# Editing an antibody Fv against a DUF1806 domain-containing protein

Let's begin with the surface this antibody covered. On the target, a DUF1806 domain-containing protein, it took in several strands, a short helical stretch and the neighboring loops, including residues from both ends of the chain. The heavy-chain CDR3 lay across the strands, while the light chain reached toward the helix.

Here is the target: MMKEVNTNELQELINSFANKDVFIHLETTNGSYATHYNEGFFNAGAFIRNVQIRYELGKVVGDAPHRVGLKMPHGWVYAQGITHFELDDQGRLLMAGLDNTGKLAVALEISETPFAY

And here is the starting Fv: VH: QVQLQQSGPRLVRPSQTLSLTCAISGDSTSNIIAQWSWIRQSPSRGLEWLGRTYAASNGGNDYAVSVKSRITVNPDTSRNQFTLQLNSVTPEDTALYYCARTQQRLSRISAWYFDYWGQGTLVTVSS VL: QSALTQPASVSGSPGQSITISCTGTSSDVGYRDNVNWYQQHPDKAPKVLLYEVSKRASGVSSRFSGSKSGNTASLTISGLQAEDQADYHCSSLDPDGLWVFGGGTKLTVL

A model of the two together, with the target as the first chain:
Amino acid sequence: MMKEVNTNELQELINSFANKDVFIHLETTNGSYATHYNEGFFNAGAFIRNVQIRYELGKVVGDAPHRVGLKMPHGWVYAQGITHFELDDQGRLLMAGLDNTGKLAVALEISETPFAY
Amino acid sequence: QVQLQQSGPRLVRPSQTLSLTCAISGDSTSNIIAQWSWIRQSPSRGLEWLGRTYAASNGGNDYAVSVKSRITVNPDTSRNQFTLQLNSVTPEDTALYYCARTQQRLSRISAWYFDYWGQGTLVTVSS
Amino acid sequence: QSALTQPASVSGSPGQSITISCTGTSSDVGYRDNVNWYQQHPDKAPKVLLYEVSKRASGVSSRFSGSKSGNTASLTISGLQAEDQADYHCSSLDPDGLWVFGGGTKLTVL
């Protein structure tokens, strides 16, 4: 289902959502509920859920793991570490970043309709 | 429809290796947001998670501390299955063994639970 | 032995409410909201009821509810029905991402 980033294919999908009102899900963790290797370390994460944006330009940058940037008139959305993507059967663009052990560390999703949580 | 079909011997001698296979349909060991686990159940210990493998990629695994020295869980992408090997078994390893899937939802990574289970394989370890 | 403590058995009559506790530590139940509940009928594999403490899996009746306070999670079944007679298991996640289960609770409907 999800496959490794093909830069040209992902770029085309990113372009197809440009200049439209879209909902964004962005979520990161310190290794996706994986270990905290040092004594006293806290697991930290951040998320954006169902924020509506309209970006003018999106770019897939670098080699694996990739960075995806979405440019708006007054800001950017960035997700670094993207390794896989899928356009699902609801037309949503799902992007995921796996670390080198296969654990999910970042998700960036774009949809014309709101995500269900 | 995801289904997990288990196979393997039901009787294993002490000191030998317990080996079980879980065949997957309706999903793939290449599914990067899925993890494939083995869990066992006995009257004395209840359910006990043994370990998991991630998508067939970098060989990522996590194992329960209690069995870490004896366990290997491997994906087999060519057959769309994954295996359990538990070395140096004793009668204490007698249990009903399940394979099971977890899948992290990209829209909520913390929604993480065993959504599909195999039918179970009762493995007896005795002489 | 499992790391999470559940009562070995609980009973109730049809129509009543019952609660099953699941007690762990600050390193599992008290650490994150990765607390799940599974129902297991005889000769069947477990089936998820609740995840993330209180969220119901698809198709699960609103009679099943969950909560957590400190290191103790609770499963409540309201309007008890005969088909609720089963074993119930809680699970949690430690800081290393390793699953730990409770010992299981046998629910008898009288």

I'll number residues sequentially along each chain, without an antibody numbering scheme. All the structures and binding effects here were predicted by computation, and none was measured in an experiment.

## Heavy-chain I32V+S107E+S110T

Our first mutant changed three heavy-chain residues. I32, in CDR1, rested against target M2, H84 and L98. In CDR3, S107 made backbone hydrogen bonds to target H25 and E109 and touched Y117, while S110 made one to target Y33.

This variant, set against the start, was a weaker predicted binder, so the start stayed. The mutant could not be placed reliably on the target. A glutamate near target E109 might have been repelled, but we can't blame any single edit.

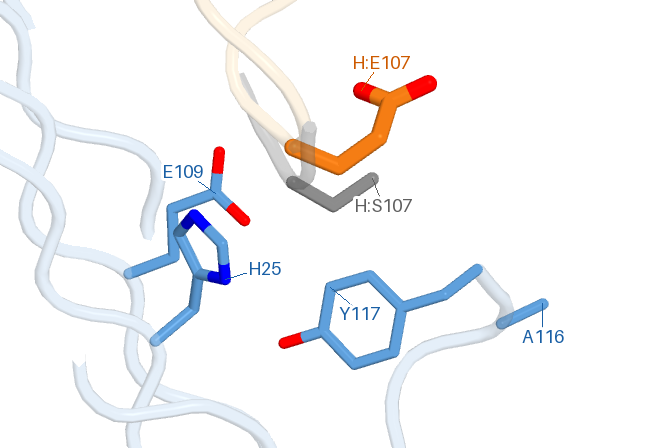
Heavy-chain S107E, with the old side chain in gray, the new one in orange, and target H25, E109, A116 and Y117 in blue. In every panel, a dashed line is a polar contact in that particular model; the description keeps to bonds found in a majority of the models.

## Heavy-chain I33L+S107L + light-chain G97D

Again from the start, heavy-chain S107, beside target H25, E109 and Y117, became leucine. So did heavy-chain I33, which grazed target M2 from CDR1. Light-chain G97, in CDR3, just reached target Y33 and became aspartate.

Under these edits, predicted binding was far better, and all three were carried forward. Heavy-chain L107 lay against target H25, F115 and Y117, heavy-chain L33 settled onto target M2, and light-chain D97 formed a salt bridge with target K103. Heavy-chain L106 also gained target L94. Leucine plausibly suited that aromatic patch better than a small polar serine, though the credit belonged to the set.

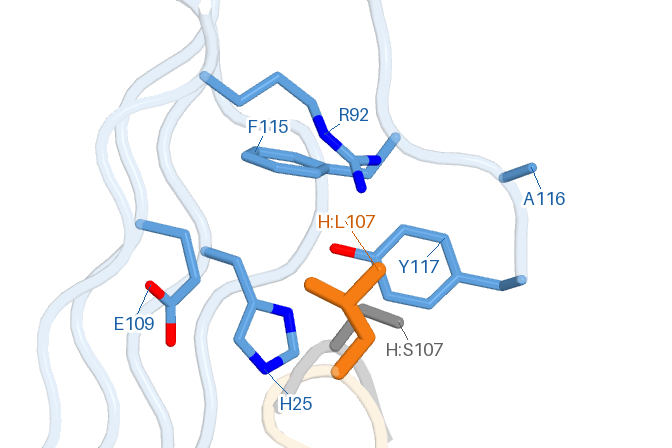
Heavy-chain S107L among target H25, E109, F115 and Y117.

## Light-chain Y31W

Now over to the light-chain CDR1, where Y31 leaned on target F41, F42 and N43. Tryptophan offered a larger ring system.

With Y31W installed, the Fv was modelled as a roughly equivalent binder, and the edit was not kept. The tryptophan touched both phenylalanines but not N43, and a backbone hydrogen bond between heavy-chain G60 and target T101 disappeared. The extra aromatic surface apparently bought nothing.

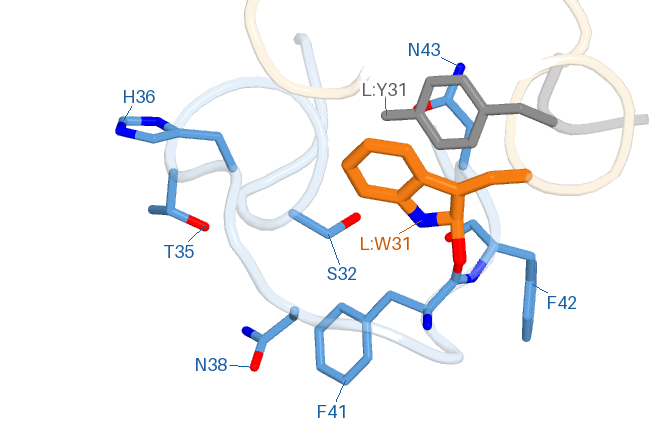
Light-chain Y31W near target F41, F42 and N43.

## Heavy-chain S110T

Here one edit from our first mutant returned alone. In the best design so far, heavy-chain S110 only brushed target E27.

When this serine became threonine, predicted binding went up, and the edit stayed. The threonine itself just skimmed target E27 and T29, but its neighbor, heavy-chain I109, gained target T28 and A105. Some contacts were lost, including the salt bridge from heavy-chain D62 to target K103. Perhaps the branched side chain steadied the loop. Notice that a losing combination had contained an edit that helped in this setting.

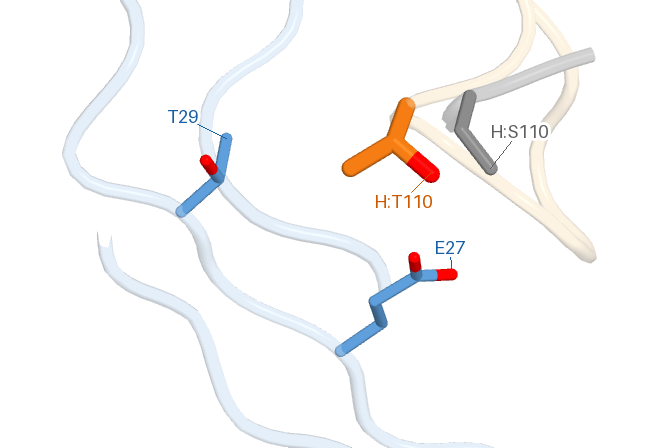
Heavy-chain S110T beside target E27 and T29.

## Light-chain P95W

Light-chain P95, in CDR3, made glancing contact with A34 and T35 on the target's helix. This mutant put a tryptophan there.

The P95W variant, compared with the best design so far, was predicted to bind more weakly and was dropped. For all its size, the tryptophan only grazed target T35. The contacts offered no clear explanation for the loss.

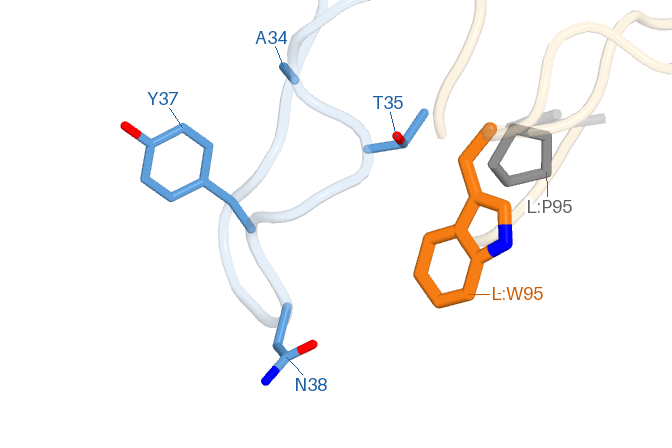
Light-chain P95W with target A34, T35, Y37 and N38.

## Heavy-chain R108K

In the heavy-chain CDR3, R108 sat close to target R49, positive beside positive. Lysine changed the shape and kept the charge.

Under R108K, computed binding was worse, so arginine remained. The like charges were still neighbors, and light-chain P95 picked up target H36. Arginine's broad, flat end group may have been useful, but the contacts didn't show how.

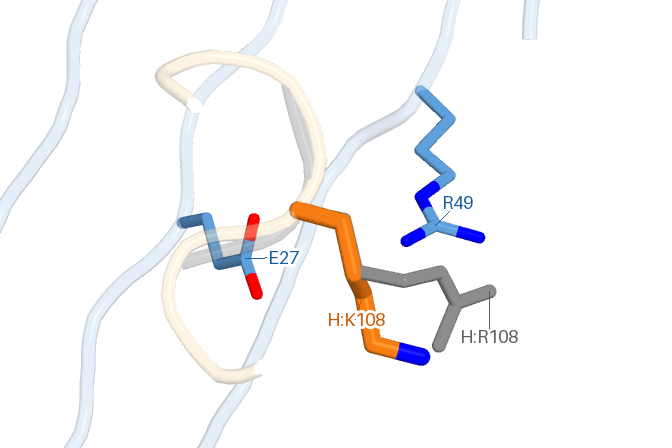
Heavy-chain R108K beside target E27 and R49.

## Heavy-chain I32K

Back in the heavy-chain CDR1, I32 still sat against target M2, H84 and L98. It became lysine, which is longer and charged.

With I32K in place, the Fv was predicted to be a far inferior binder, and the edit was discarded. The lysine kept only L98, and the binder shifted on the target. Heavy-chain L106 found target R92 but lost M2, L104 and its backbone hydrogen bond to H25. I'd infer that this largely nonpolar patch accommodated a charge poorly, and that the disturbance spread to CDR3.

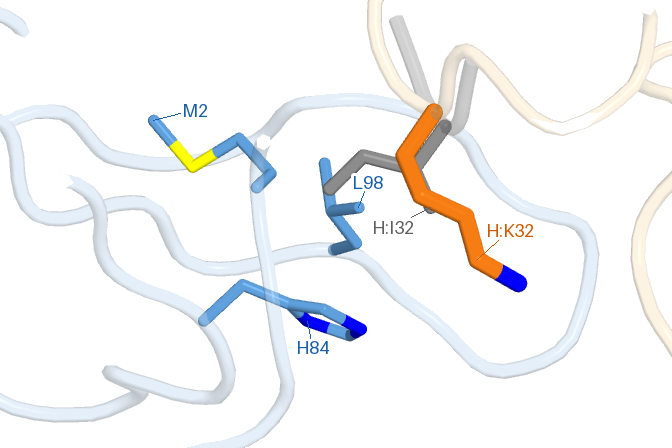
Heavy-chain I32K with target M2, H84 and L98.

## Heavy-chain I32V+L107P + light-chain R32Y

That same heavy-chain I32 now became valine. Heavy-chain L107, on target H25, F115 and Y117, became proline, and light-chain R32, which brushed target A34 and N43 from CDR1, became tyrosine.

When all three edits were made, expected binding went down sharply, and none was kept. Valine and proline retained their predecessors' partners, and the tyrosine grazed target S32. But heavy-chain L106 again lost target M2, L104 and its hydrogen bond to H25. Proline restricts the backbone and may have displaced its neighbor, although this mutant didn't isolate it.

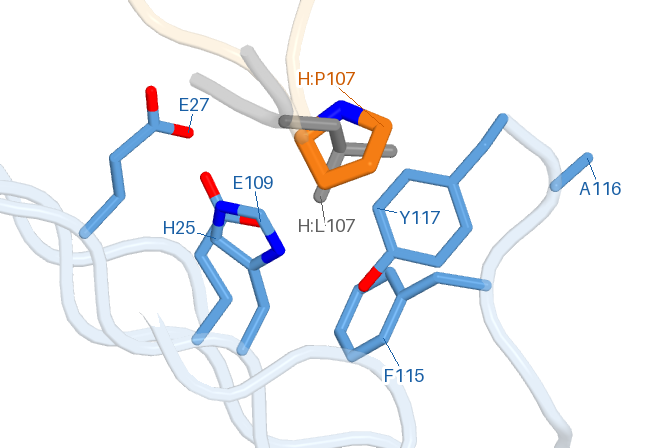
Heavy-chain L107P among target H25, F115 and Y117.

## Heavy-chain S30F

Heavy-chain S30, in CDR1, scarcely reached M1 at the very beginning of the target. What did a phenylalanine do there?

The S30F variant, set against the best design so far, was a comparable binder in the prediction, and serine stayed. The ring likewise only skimmed M1, suggesting a rim position with little to bury.

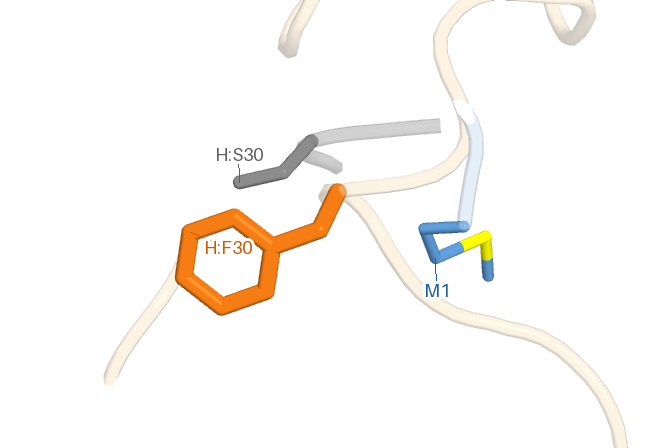
Heavy-chain S30F next to target M1.

## Light-chain Y31A

In the best design so far, light-chain Y31 now lay on target A34 and Y37. Alanine removed its ring altogether.

Under Y31A, modelled binding was essentially unaffected, and the edit was not adopted. The alanine made a backbone hydrogen bond to target N43 in place of that packing. Since both enlarging and removing the ring changed little, it probably contributed little.

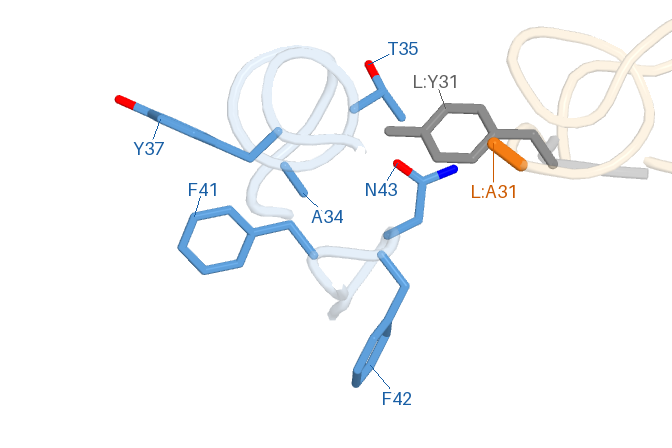
Light-chain Y31A near target A34, Y37 and N43.

## Light-chain D97Y

Light-chain D97 lay against target K103 and formed a salt bridge with it. Tyrosine exchanged the negative charge for an aromatic ring.

With D97Y installed, the Fv was predicted to be a superior binder and became the best design so far. The tyrosine contacted target G31 as well as K103. That lysine gained a salt bridge with heavy-chain D62, in the framework, and a hydrogen bond with heavy-chain Y54, while light-chain P95 gained a backbone hydrogen bond to target T35. The ring likely added packing while the heavy chain satisfied the charge.

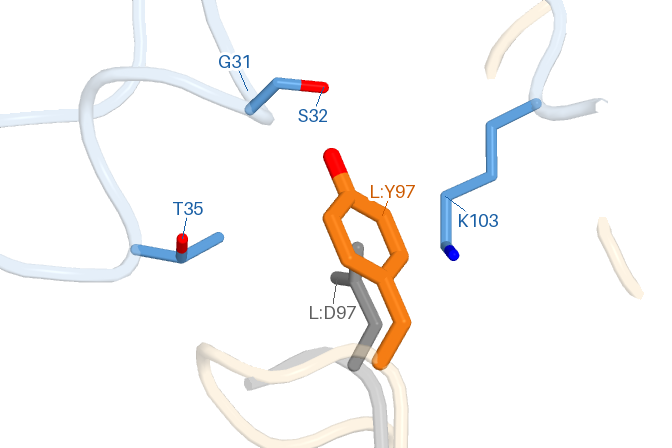
Light-chain D97Y with target G31, S32, T35 and K103.

## Light-chain P95H

Light-chain P95 now both rested on target T35 and hydrogen-bonded to it. This mutant substituted histidine.

When that edit was made, predicted binding stayed about level, and proline was retained. Histidine preserved the backbone hydrogen bond without the packing. So proline seemed replaceable here, even though the bulkier tryptophan had fared worse in an earlier background.

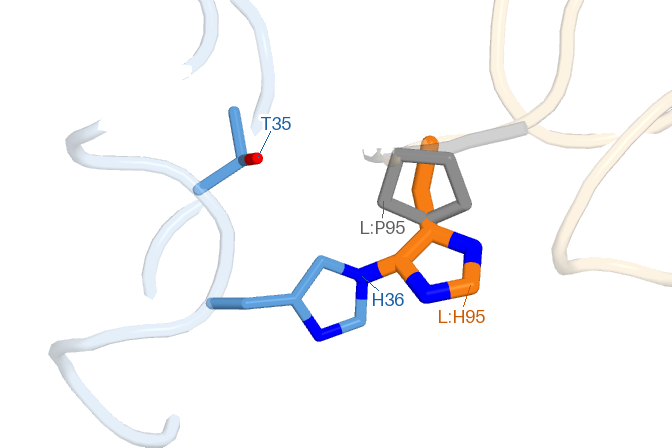
Light-chain P95H beside target T35 and H36.

## Heavy-chain G59H

Heavy-chain G59, in CDR2, had no consistent contact with the target. Histidine gave it a side chain.

The G59H variant was computed to bind about as well as the best design so far, and was left behind. The histidine touched target N100, T101 and G102 and hydrogen-bonded to the backbone of N100. Those gains may only have repaid the cost of shedding water.

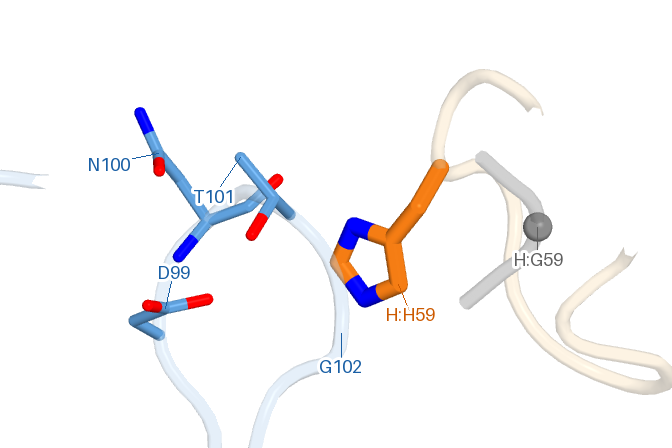
Heavy-chain G59H with target D99, N100, T101 and G102.

## Light-chain R32K

Light-chain R32 was by now in faint contact with target T35 and N43. Lysine preserved its positive charge.

Under R32K, predicted binding was much the same, so arginine stayed. The lysine settled against target N43, and light-chain Y31 and P95 gained target F41, while that proline lost its hold on target T35. It looked like an even trade.

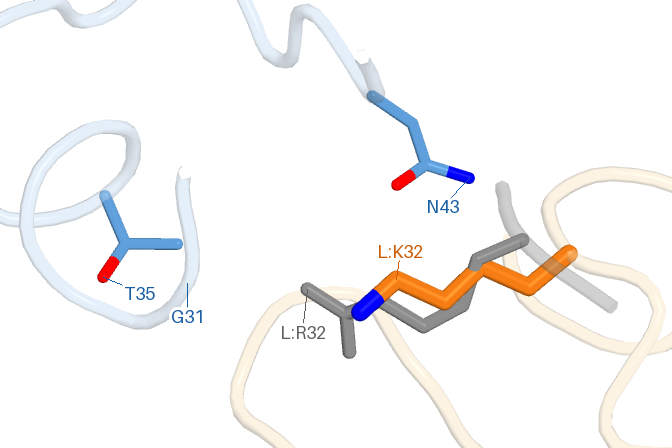
Light-chain R32K near target G31, T35 and N43.

## Heavy-chain L107V

Let's return to heavy-chain L107, which spanned target H25, F115 and Y117. Valine is also nonpolar, but one carbon shorter.

With L107V in place, the Fv was an inferior binder in the prediction, and leucine remained. Valine kept H25 and Y117 but missed F115. Despite some gains elsewhere, heavy-chain L106 and light-chain P95 lost their backbone hydrogen bonds to the target. Reach probably mattered at this position.

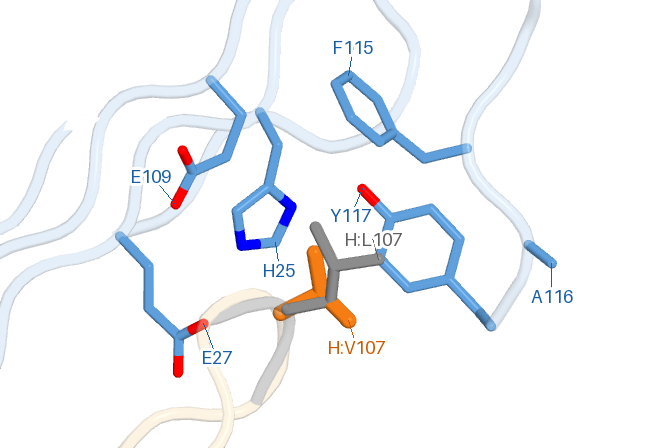
Heavy-chain L107V among target H25, F115 and Y117.

## Heavy-chain L107R

The same leucine, with the same three partners, then became a long, positively charged arginine.

When L107R was made, expected binding stayed roughly put, and the edit was not taken up. Arginine kept all three contacts, formed a salt bridge with target E109 and hydrogen-bonded to the backbone of target A116. It also approached target R92, whose like charge may have offset those gains.

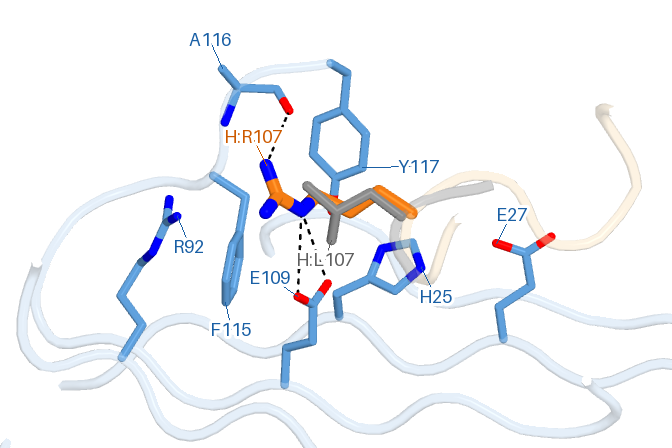
Heavy-chain L107R with target H25, R92, E109, F115, A116 and Y117.

## The resulting design and what the target wanted

The best design overall carried heavy-chain I33L+S107L+S110T and light-chain G97Y, the latter by way of aspartate. Its interface was modelled with confidence, and its predicted binding was far better than the start's.

Here is its sequence: VH: QVQLQQSGPRLVRPSQTLSLTCAISGDSTSNILAQWSWIRQSPSRGLEWLGRTYAASNGGNDYAVSVKSRITVNPDTSRNQFTLQLNSVTPEDTALYYCARTQQRLLRITAWYFDYWGQGTLVTVSS VL: QSALTQPASVSGSPGQSITISCTGTSSDVGYRDNVNWYQQHPDKAPKVLLYEVSKRASGVSSRFSGSKSGNTASLTISGLQAEDQADYHCSSLDPDYLWVFGGGTKLTVL

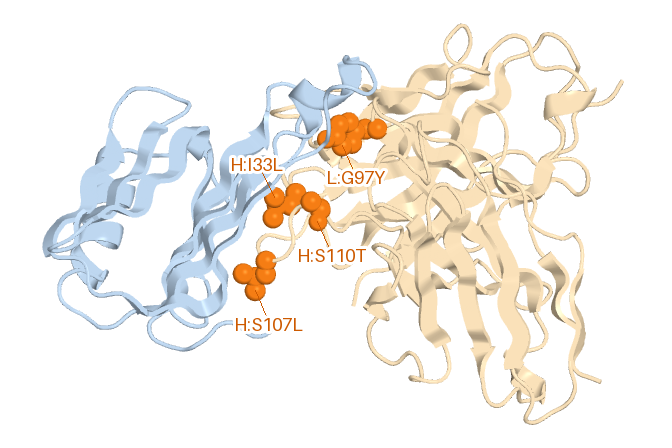
The whole final complex, with the target in pale blue, the binder in pale orange and the side chains that differ from the start as orange spheres.

So what did the predictions favor? The center was the heavy-chain CDR3, where L106 and I109 combined nonpolar packing with backbone hydrogen bonds to target H25 and E27. Heavy-chain position 107 did best with leucine or arginine, long enough to span target H25, F115 and Y117. Threonine was preferred to serine at heavy-chain 110, and arginine to lysine at heavy-chain 108.

Around that center, the predictions favored nonpolar isoleucine at heavy-chain 32, against target M2, H84 and L98. They also favored surrounding target K103 with a tyrosine at light-chain 97 and polar partners from heavy-chain Y54 and D62. Heavy-chain 30 and 59 and light-chain 31 and 32 were largely indifferent to the single edits tried.

The predictions argued against lysine at heavy-chain 32, tryptophan at light-chain 95 and valine at heavy-chain 107. Glutamate and proline at that last position also deserved caution, though each appeared only alongside other edits.